The starting design is a nanobody (VHH) that sits on a mostly helical surface of its target, an ArpU family transcriptional regulator, possibly one domain of it. All structures and binding effects described here come from computation, and none has been measured.

Target sequence: MQQLAFMDIELDKETRRKAEKLLSSYRNLDAIIKTQELEIAPKMTINYEPSESQRGNQFYSDTEQVVMLRERVDFNKLTKEKLHRIYNSLKPIQRQIWDLRYCDGMTDSYVYNELELTDRAYYRLKREMIAIVAEAFCLS

Starting nanobody: QLQLVESGGGLVQAGGSMRLSCAASRNIDSDIMGWHRQAPGKQRELVAKIDGTTTTYADSVKGRFTISRDNTKNTVYLQMNSLKVEDTAVYYCAAFDFVEAALYWGQGTQVTVSS

The two are predicted to dock like this:
Amino acid sequence: MQQLAFMDIELDKETRRKAEKLLSSYRNLDAIIKTQELEIAPKMTINYEPSESQRGNQFYSDTEQVVMLRERVDFNKLTKEKLHRIYNSLKPIQRQIWDLRYCDGMTDSYVYNELELTDRAYYRLKREMIAIVAEAFCLS
Amino acid sequence: QLQLVESGGGLVQAGGSMRLSCAASRNIDSDIMGWHRQAPGKQRELVAKIDGTTTTYADSVKGRFTISRDNTKNTVYLQMNSLKVEDTAVYYCAAFDFVEAALYWGQGTQVTVSS
């Protein structure tokens, strides 16, 4: 993917919100995937009798629930893969912004002071990063 | 919230063709769209998915089925050709929303292939 004049792109508020939510999810996806895989593992080694998994009026078997949970895991892994590819395509300074701002949850001012950036340079780099995510996920 | 409504199912003779449609209640450009099916007594299985322009198919349907989307209509399609009796199933439209990390399902449409 070629980075074309992302500094000139005006993103609407909703598109920015979506992109920032994706950036913030990046580190959390590892924990989510691991937790979901723990829920799959015991069920894959138990039994195949649907009656043991009946919960009130649900008629899904334990095997069907594992298949549905596995599909969720696969999609979360794909989300992580896409975000990881974007992360690796960014400038080193932008990866630091991502780590501090979106993964660690630090404020904008904390981050640009920590990285010894002017606020103007920080917001330009951040805008470029957000635009790349928005384009890669077709967020509009 | 995303709502998906499948249509186009029904009865068809083996060797025939059928097109399924899935209308989405919002823009789906950023979603992975897919079709799954569940035959009587079997687990739900992936049939086809589309992520941007990249398509993936189950081995059992390669060369016979084609997934596509029309983003101007927020609709995804499954063109099914050379249908076999073993393609008989309820077909479900699915959408994965990367932003919400949520998987949405339609209510399904029955496809019955008679010999």
């Amino acid at each position: 993917m070629q980075q074309l004049a992302f500094m000139d792109i005006e993103l609407d508020k909703e598109t920015r919100r979506k992109a920032e939510k994706l950036l913030s999810s990046y580190r959390n996806l590892d924990a989510i995937i691991k937790t979901q895989e723990l829920e799959i593992a015991p069920k894959m080694t138990i039994n195949y009798e649907p009656s043991e998994s009946q919960r009130g009026n649900q008629f899904y078997s334990d095997t069907e629930q594992v298949v549905m949970l596995r599909e969720r895991v696969d999609f979360n892994k794909l989300t992580k893969e896409k975000l990881h590819r974007i992360y690796n395509s960014l400038k080193p300074i932008q990866r630091q912004i991502w780590d501090l701002r979106y993964c660690d949850g630090m404020t904008d001012s904390y981050v640009y002071n920590e990285l010894e950036l002017t606020d103007r340079a920080y917001y330009r780099l951040k805008r470029e990063m957000i635009a790349i995510v928005a384009e890669a996920f077709c967020l509009s | 919230q995303l709502q998906l409504v499948e249509s186009g199912g029904g009865l068809v003779q083996a060797g025939g063709s059928m097109r399924l449609s899935c209308a989405a209640s919002r823009n789906i450009d950023s979603d992975i769209m897919g079709w799954h099916r569940q035959a009587p007594g079997k687990q739900r299985e992936l049939v086809a998915k589309i992520d941007g322009t990249t398509t993936t198919y189950a081995d059992s349907v390669k060369g016979r089925f084609t997934i596509s989307r029309d983003n101007t209509k927020n609709t995804v399609y499954l063109q099914m050709n050379s249908l076999k009796v073993e393609d008989t199933a309820v077909y479900y439209c699915a959408a994965f929303d990367f932003v919400e990390a949520a998987l949405y399902w339609g209510q399904g449409t029955q496809v019955t292939v008679s010999s």

Numbering is sequential along each chain and follows no antibody scheme. In CDR3, F96 and L103 rest against target F75, while F98 lies among target L78, T79, K82 and F137. Binder V99 contacts target K18, K21 and L22, and the adjacent E100 forms a salt bridge with target K21. From CDR1, I32 reaches target F75 and L78, and from CDR2, D51 pairs with target K82. In the framework, H36 hydrogen-bonds to target E71, W105 leans on the same glutamate, and Q43 meets target T63. Each mutant is built on and compared with the parent, meaning the best design up to that point.

The first mutant, L103D, puts an aspartate in place of the CDR3 leucine that rests on target F75. It scores far below the parent, and no reliable binding pose emerges. A likely reason is that a carboxylate is costly to strip of water and cannot replace a nonpolar contact with an aromatic ring.

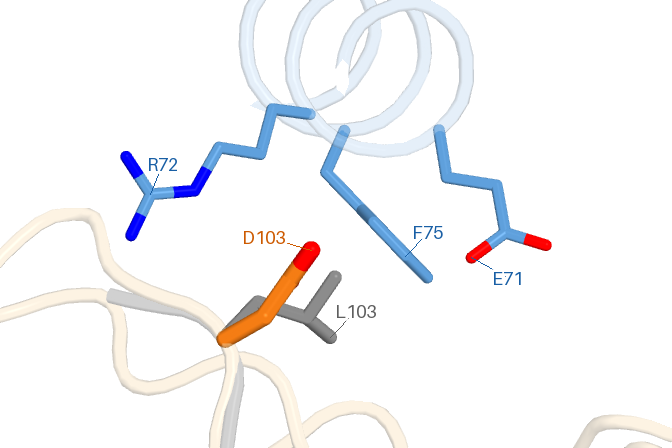
L103D overlaid on the parent's pose near target E71, R72 and F75, with the old side chain in gray, the new one in orange and target residues in blue. Dashes in these pictures mark polar contacts in a single prediction; some don't hold up in repeat predictions, and the text doesn't count them.

L103E replaces the same leucine, and its contact with target F75, with the longer glutamate. Predicted affinity decreases sharply, and the nanobody cannot be placed with confidence. The extra methylene offers no rescue, which suggests that the trouble with both acids lies in their charge more than their reach.

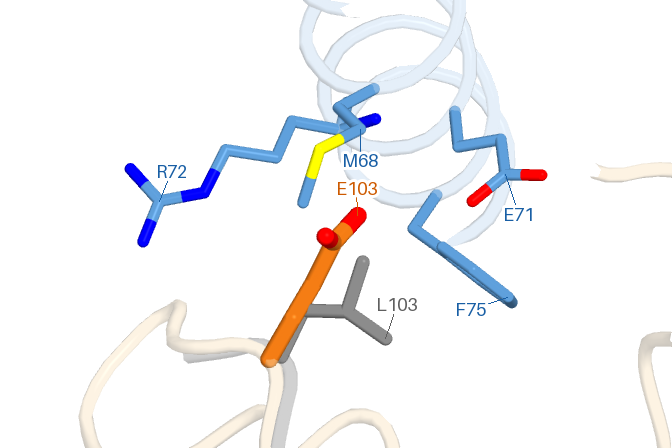
L103E overlaid on the parent's pose, with target M68, E71, R72 and F75.

F98S exchanges the CDR3 phenylalanine lying among target L78, T79, K82 and F137 for serine. This mutant scores far below the parent. Its position on the target is uncertain, but a small polar side chain would presumably leave empty most of the space that the ring fills.

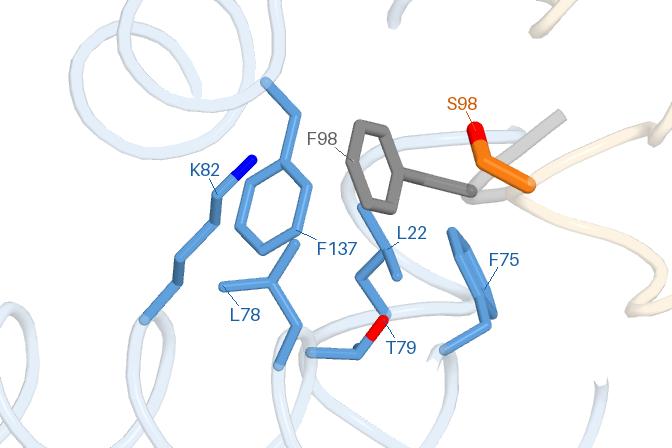
F98S with target L22, F75, L78, T79, K82 and F137.

In CDR1, S30M introduces methionine at a serine that only grazes target F137, C138 and L139. The result is a large decrease in predicted affinity, with no dependable model of the complex. The serine's light contacts do not explain so large a change, although there may be little room here for a bigger side chain.

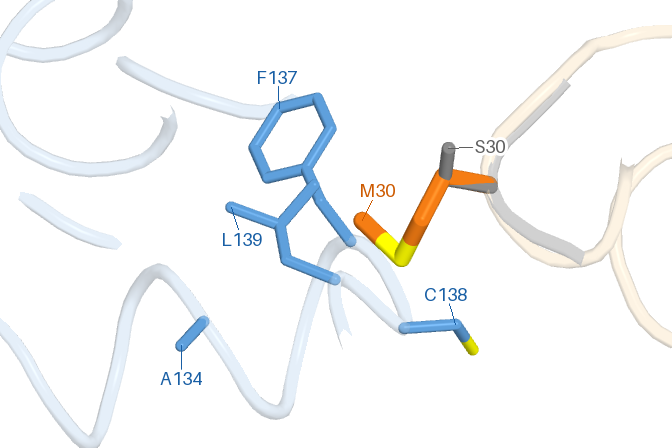
S30M superimposed on the parent's pose, with target A134, F137, C138 and L139.

V99E places an acid at the CDR3 valine that contacts target K18, K21 and L22. It scores far below the parent and has no well-defined pose. Lysines offer hydrocarbon stems as well as charged tips, and the valine's fit against those stems and the leucine may be worth more than a possible ion pair.

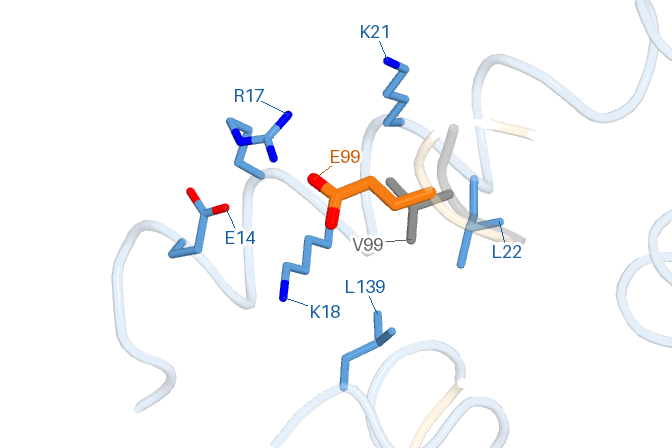
V99E in the parent's pose, with target E14, R17, K18, K21, L22 and L139.

A102E places an acid at a CDR3 alanine that has no consistent contact with the target. Predicted affinity increases, and the edit is carried forward. E102 forms a salt bridge with target R72, and the backbone of binder A101 gains a hydrogen bond to the same arginine. The benefit probably comes from engaging a complementary charge without giving up any existing packing.

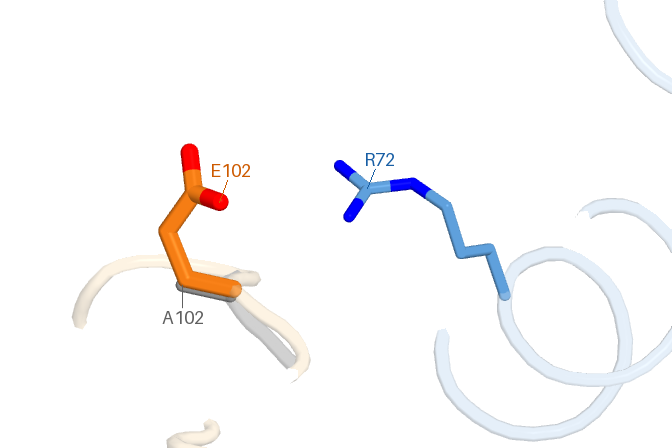
A102E with target R72.

On the parent that now carries A102E, V99L lengthens the valine beside target K18, K21 and L22 while keeping it nonpolar. The mutant scores far below that parent, and its binding mode is unresolved. Hydrophobicity alone is apparently not enough here, and valine's compact, beta-branched shape may be what fits.

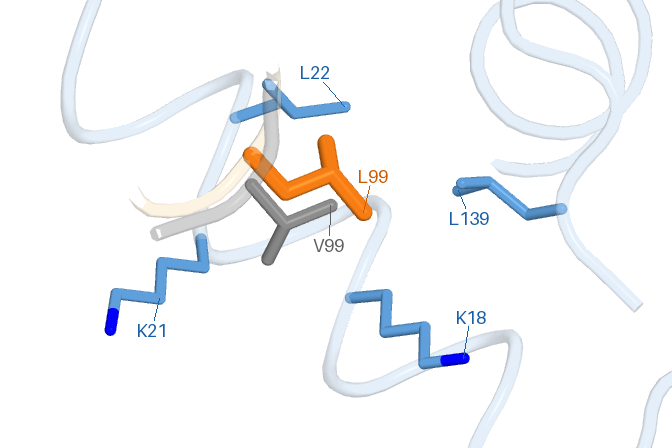
V99L overlaid on the parent's pose, with target K18, K21, L22 and L139.

S30V puts a short branched side chain at the serine that brushes target F137, C138 and L139. Predicted affinity decreases steeply, and no trustworthy pose is obtained. Since valine fares as methionine does, even modest added bulk, or the loss of the hydroxyl, seems to be poorly tolerated beside the end of the target chain.

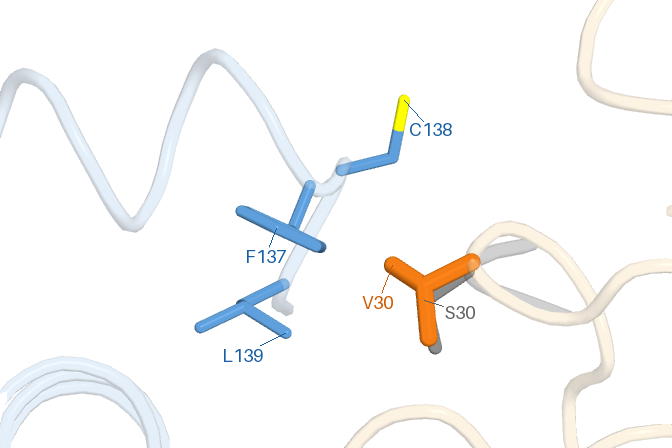
S30V superimposed on the parent's pose, with target F137, C138 and L139.

V99Y brings an aromatic ring to the valine's site against target K18, K21 and L22. It scores far below the parent, again without a settled placement. An acid, a larger aliphatic residue and an aromatic one have all been costly here, consistent with a tight site that suits a side chain of valine's size.

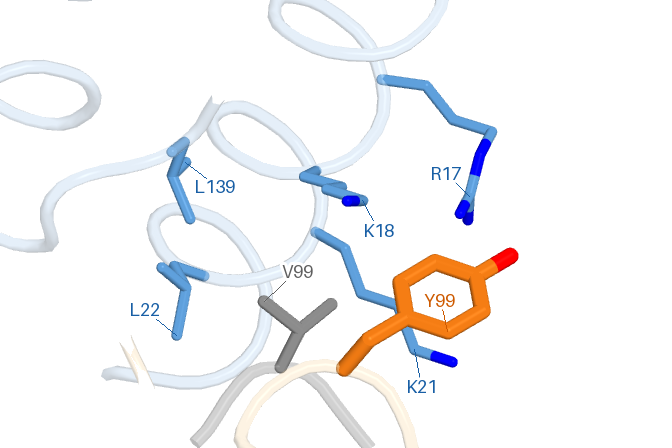
V99Y in the parent's pose, with target R17, K18, K21, L22 and L139.

I32L moves the branch point of the CDR1 isoleucine that touches target F75 and L78. This mutant scores above the parent and replaces it. L32 keeps the contact with F75 but no longer reaches L78, so the contacts do not account for the gain. Leucine may simply sit with less strain among its neighbors.

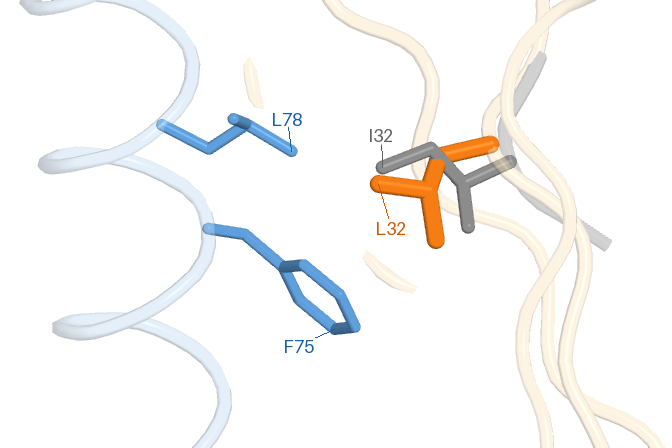
I32L with target F75 and L78.

With A102E/I32L in place, D29N converts a CDR1 aspartate in marginal contact with target C138 to its amide. Predicted affinity increases, and the edit is kept. N29 hydrogen-bonds to the backbone of target C138 and S140. Unlike a carboxylate, an amide can donate hydrogen bonds, and removing a negative charge may also ease the approach to the C-terminus of the modelled target.

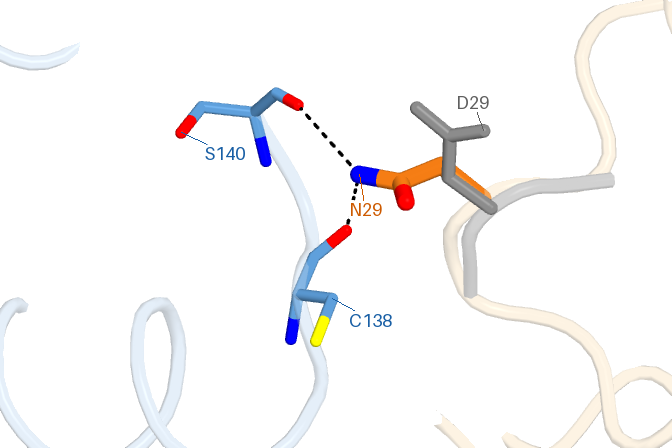
D29N with target C138 and S140.

L103I, made on A102E/I32L/D29N, swaps the CDR3 leucine on target F75 for its beta-branched isomer. It scores above the parent and becomes the new one. I103 lies against target E71 and R72, and binder F98 picks up contact with target F75. In CDR1, N29 loses its hydrogen bond to target C138, and L32 loses contact with F75. A better-seated CDR3 plausibly outweighs these losses, and isoleucine preserves the nonpolar character that the two acids removed.

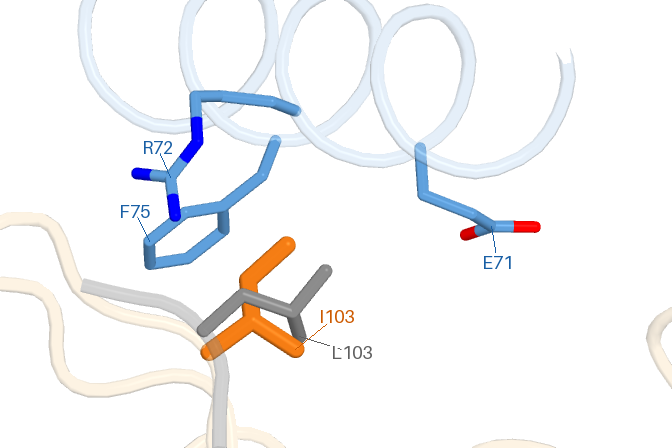
L103I with target E71, R72 and F75.

F98L substitutes leucine for the phenylalanine that now touches target F75, L78, T79, K82 and F137. Predicted affinity decreases by a large margin. L98 still meets F75 and F137 but loses L78, T79 and K82. Together with the serine mutant, this suggests that the site needs the breadth of the ring, which a smaller hydrophobic side chain cannot supply.

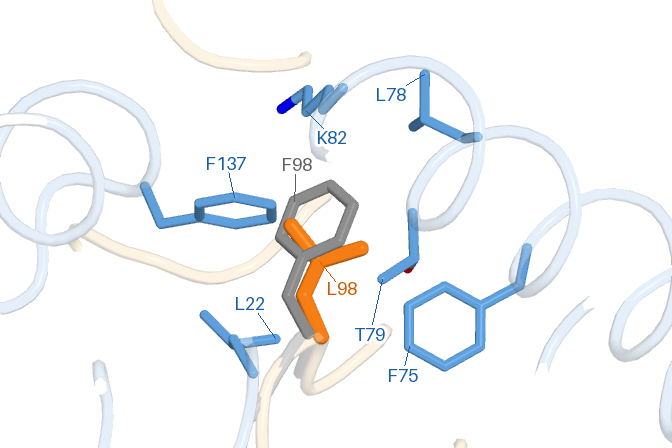
F98L with target L22, F75, L78, T79, K82 and F137.

E100D shortens the CDR3 glutamate that, in the current parent, forms salt bridges with target R17 and K21. The mutant scores about level with the parent and is not carried forward. D100 retains only the bridge to K21, while binder R44 gains contact with target M68 and binder K49 pairs with target E71. These changes may offset one another.

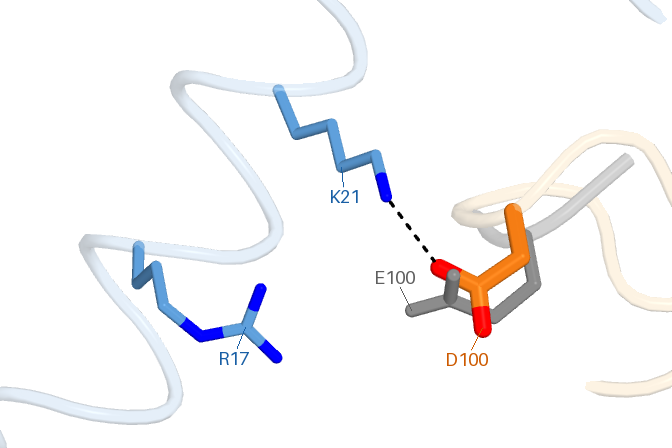
E100D with target R17 and K21.

S30L places leucine at the CDR1 serine, which by now rests against target L139. It scores far below the parent. L30 only skims target F137, and renewed contact of binder L32 and I103 with target F75 does not compensate. As with methionine and valine, a larger nonpolar group probably cannot settle where serine does.

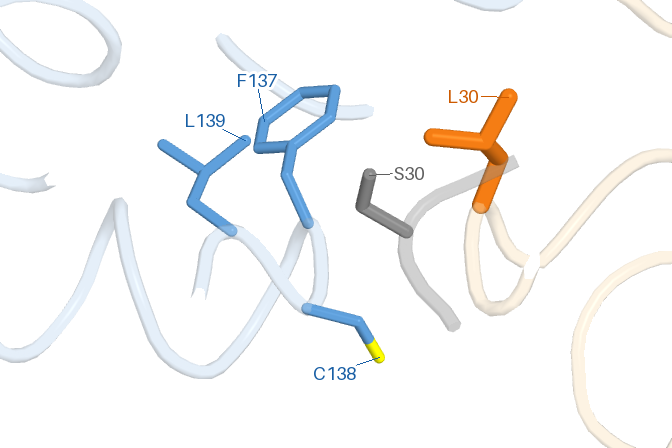
S30L with target F137, C138 and L139.

F96I replaces the CDR3 phenylalanine lying against target F75 with isoleucine. A large decrease in predicted affinity follows. I96 still touches F75, and binder A101 joins it there. However, binder H36 loses its hydrogen bond to target E71, binder Q43 leaves target T63, and binder I103 leaves target R72. The ring may therefore help to hold the nanobody at an angle that lets its framework reach the target.

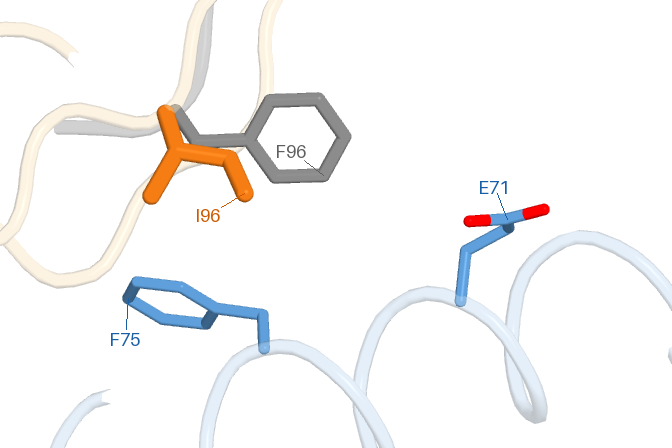
F96I with target E71 and F75.

D97L puts leucine at a CDR3 aspartate that has only glancing contact with target F75. Predicted affinity is essentially unchanged, and the parent is retained. L97 engages F75 no more closely, and binder E100 loses its salt bridge with target K21. The side chain at position 97 seems to contribute little directly to the interface.

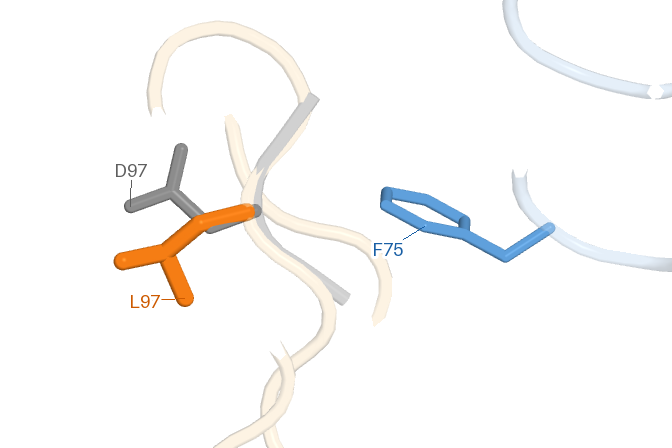
D97L with target F75.

The best design of the series is D29N/I32L/A102E/L103I, which scores far above the starting nanobody and has a confidently predicted interface.

Final sequence: QLQLVESGGGLVQAGGSMRLSCAASRNINSDLMGWHRQAPGKQRELVAKIDGTTTTYADSVKGRFTISRDNTKNTVYLQMNSLKVEDTAVYYCAAFDFVEAEIYWGQGTQVTVSS

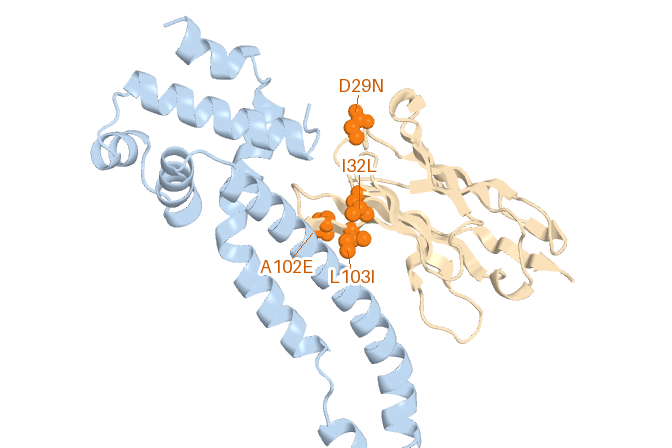
The whole final complex, with the target in pale blue, the binder in pale orange and the side chains of D29N/I32L/A102E/L103I as orange spheres.

For this target, the predictions favor a binder whose CDR3 fits closely over the patch around target F75 and pairs with the basic residues nearby. Phenylalanine is preferred at binder position 96, against target F75, and at 98, where it spans target F75, L78, T79, K82 and F137. Position 99 suits a compact valine against target K18, K21 and L22, and position 103 a nonpolar side chain, with isoleucine ahead of leucine. Acids are favored at 102, facing target R72, and fit at 100, where glutamate and aspartate score alike near target K21. Binder H36, Q43, D51 and W105 complete the interface at target E71, T63, K82 and M68, respectively, although none was varied.

In CDR1, the predictions favor serine at 30, asparagine at 29 and leucine at 32, though the last two show no steady target contact in the final complex. They weigh against larger nonpolar residues at binder position 30, anything bigger than valine at 99, acids at 99 or 103, and removal of the ring at 96 or 98. Added charge is expected to help where it reaches a partner and leaves the close nonpolar packing intact.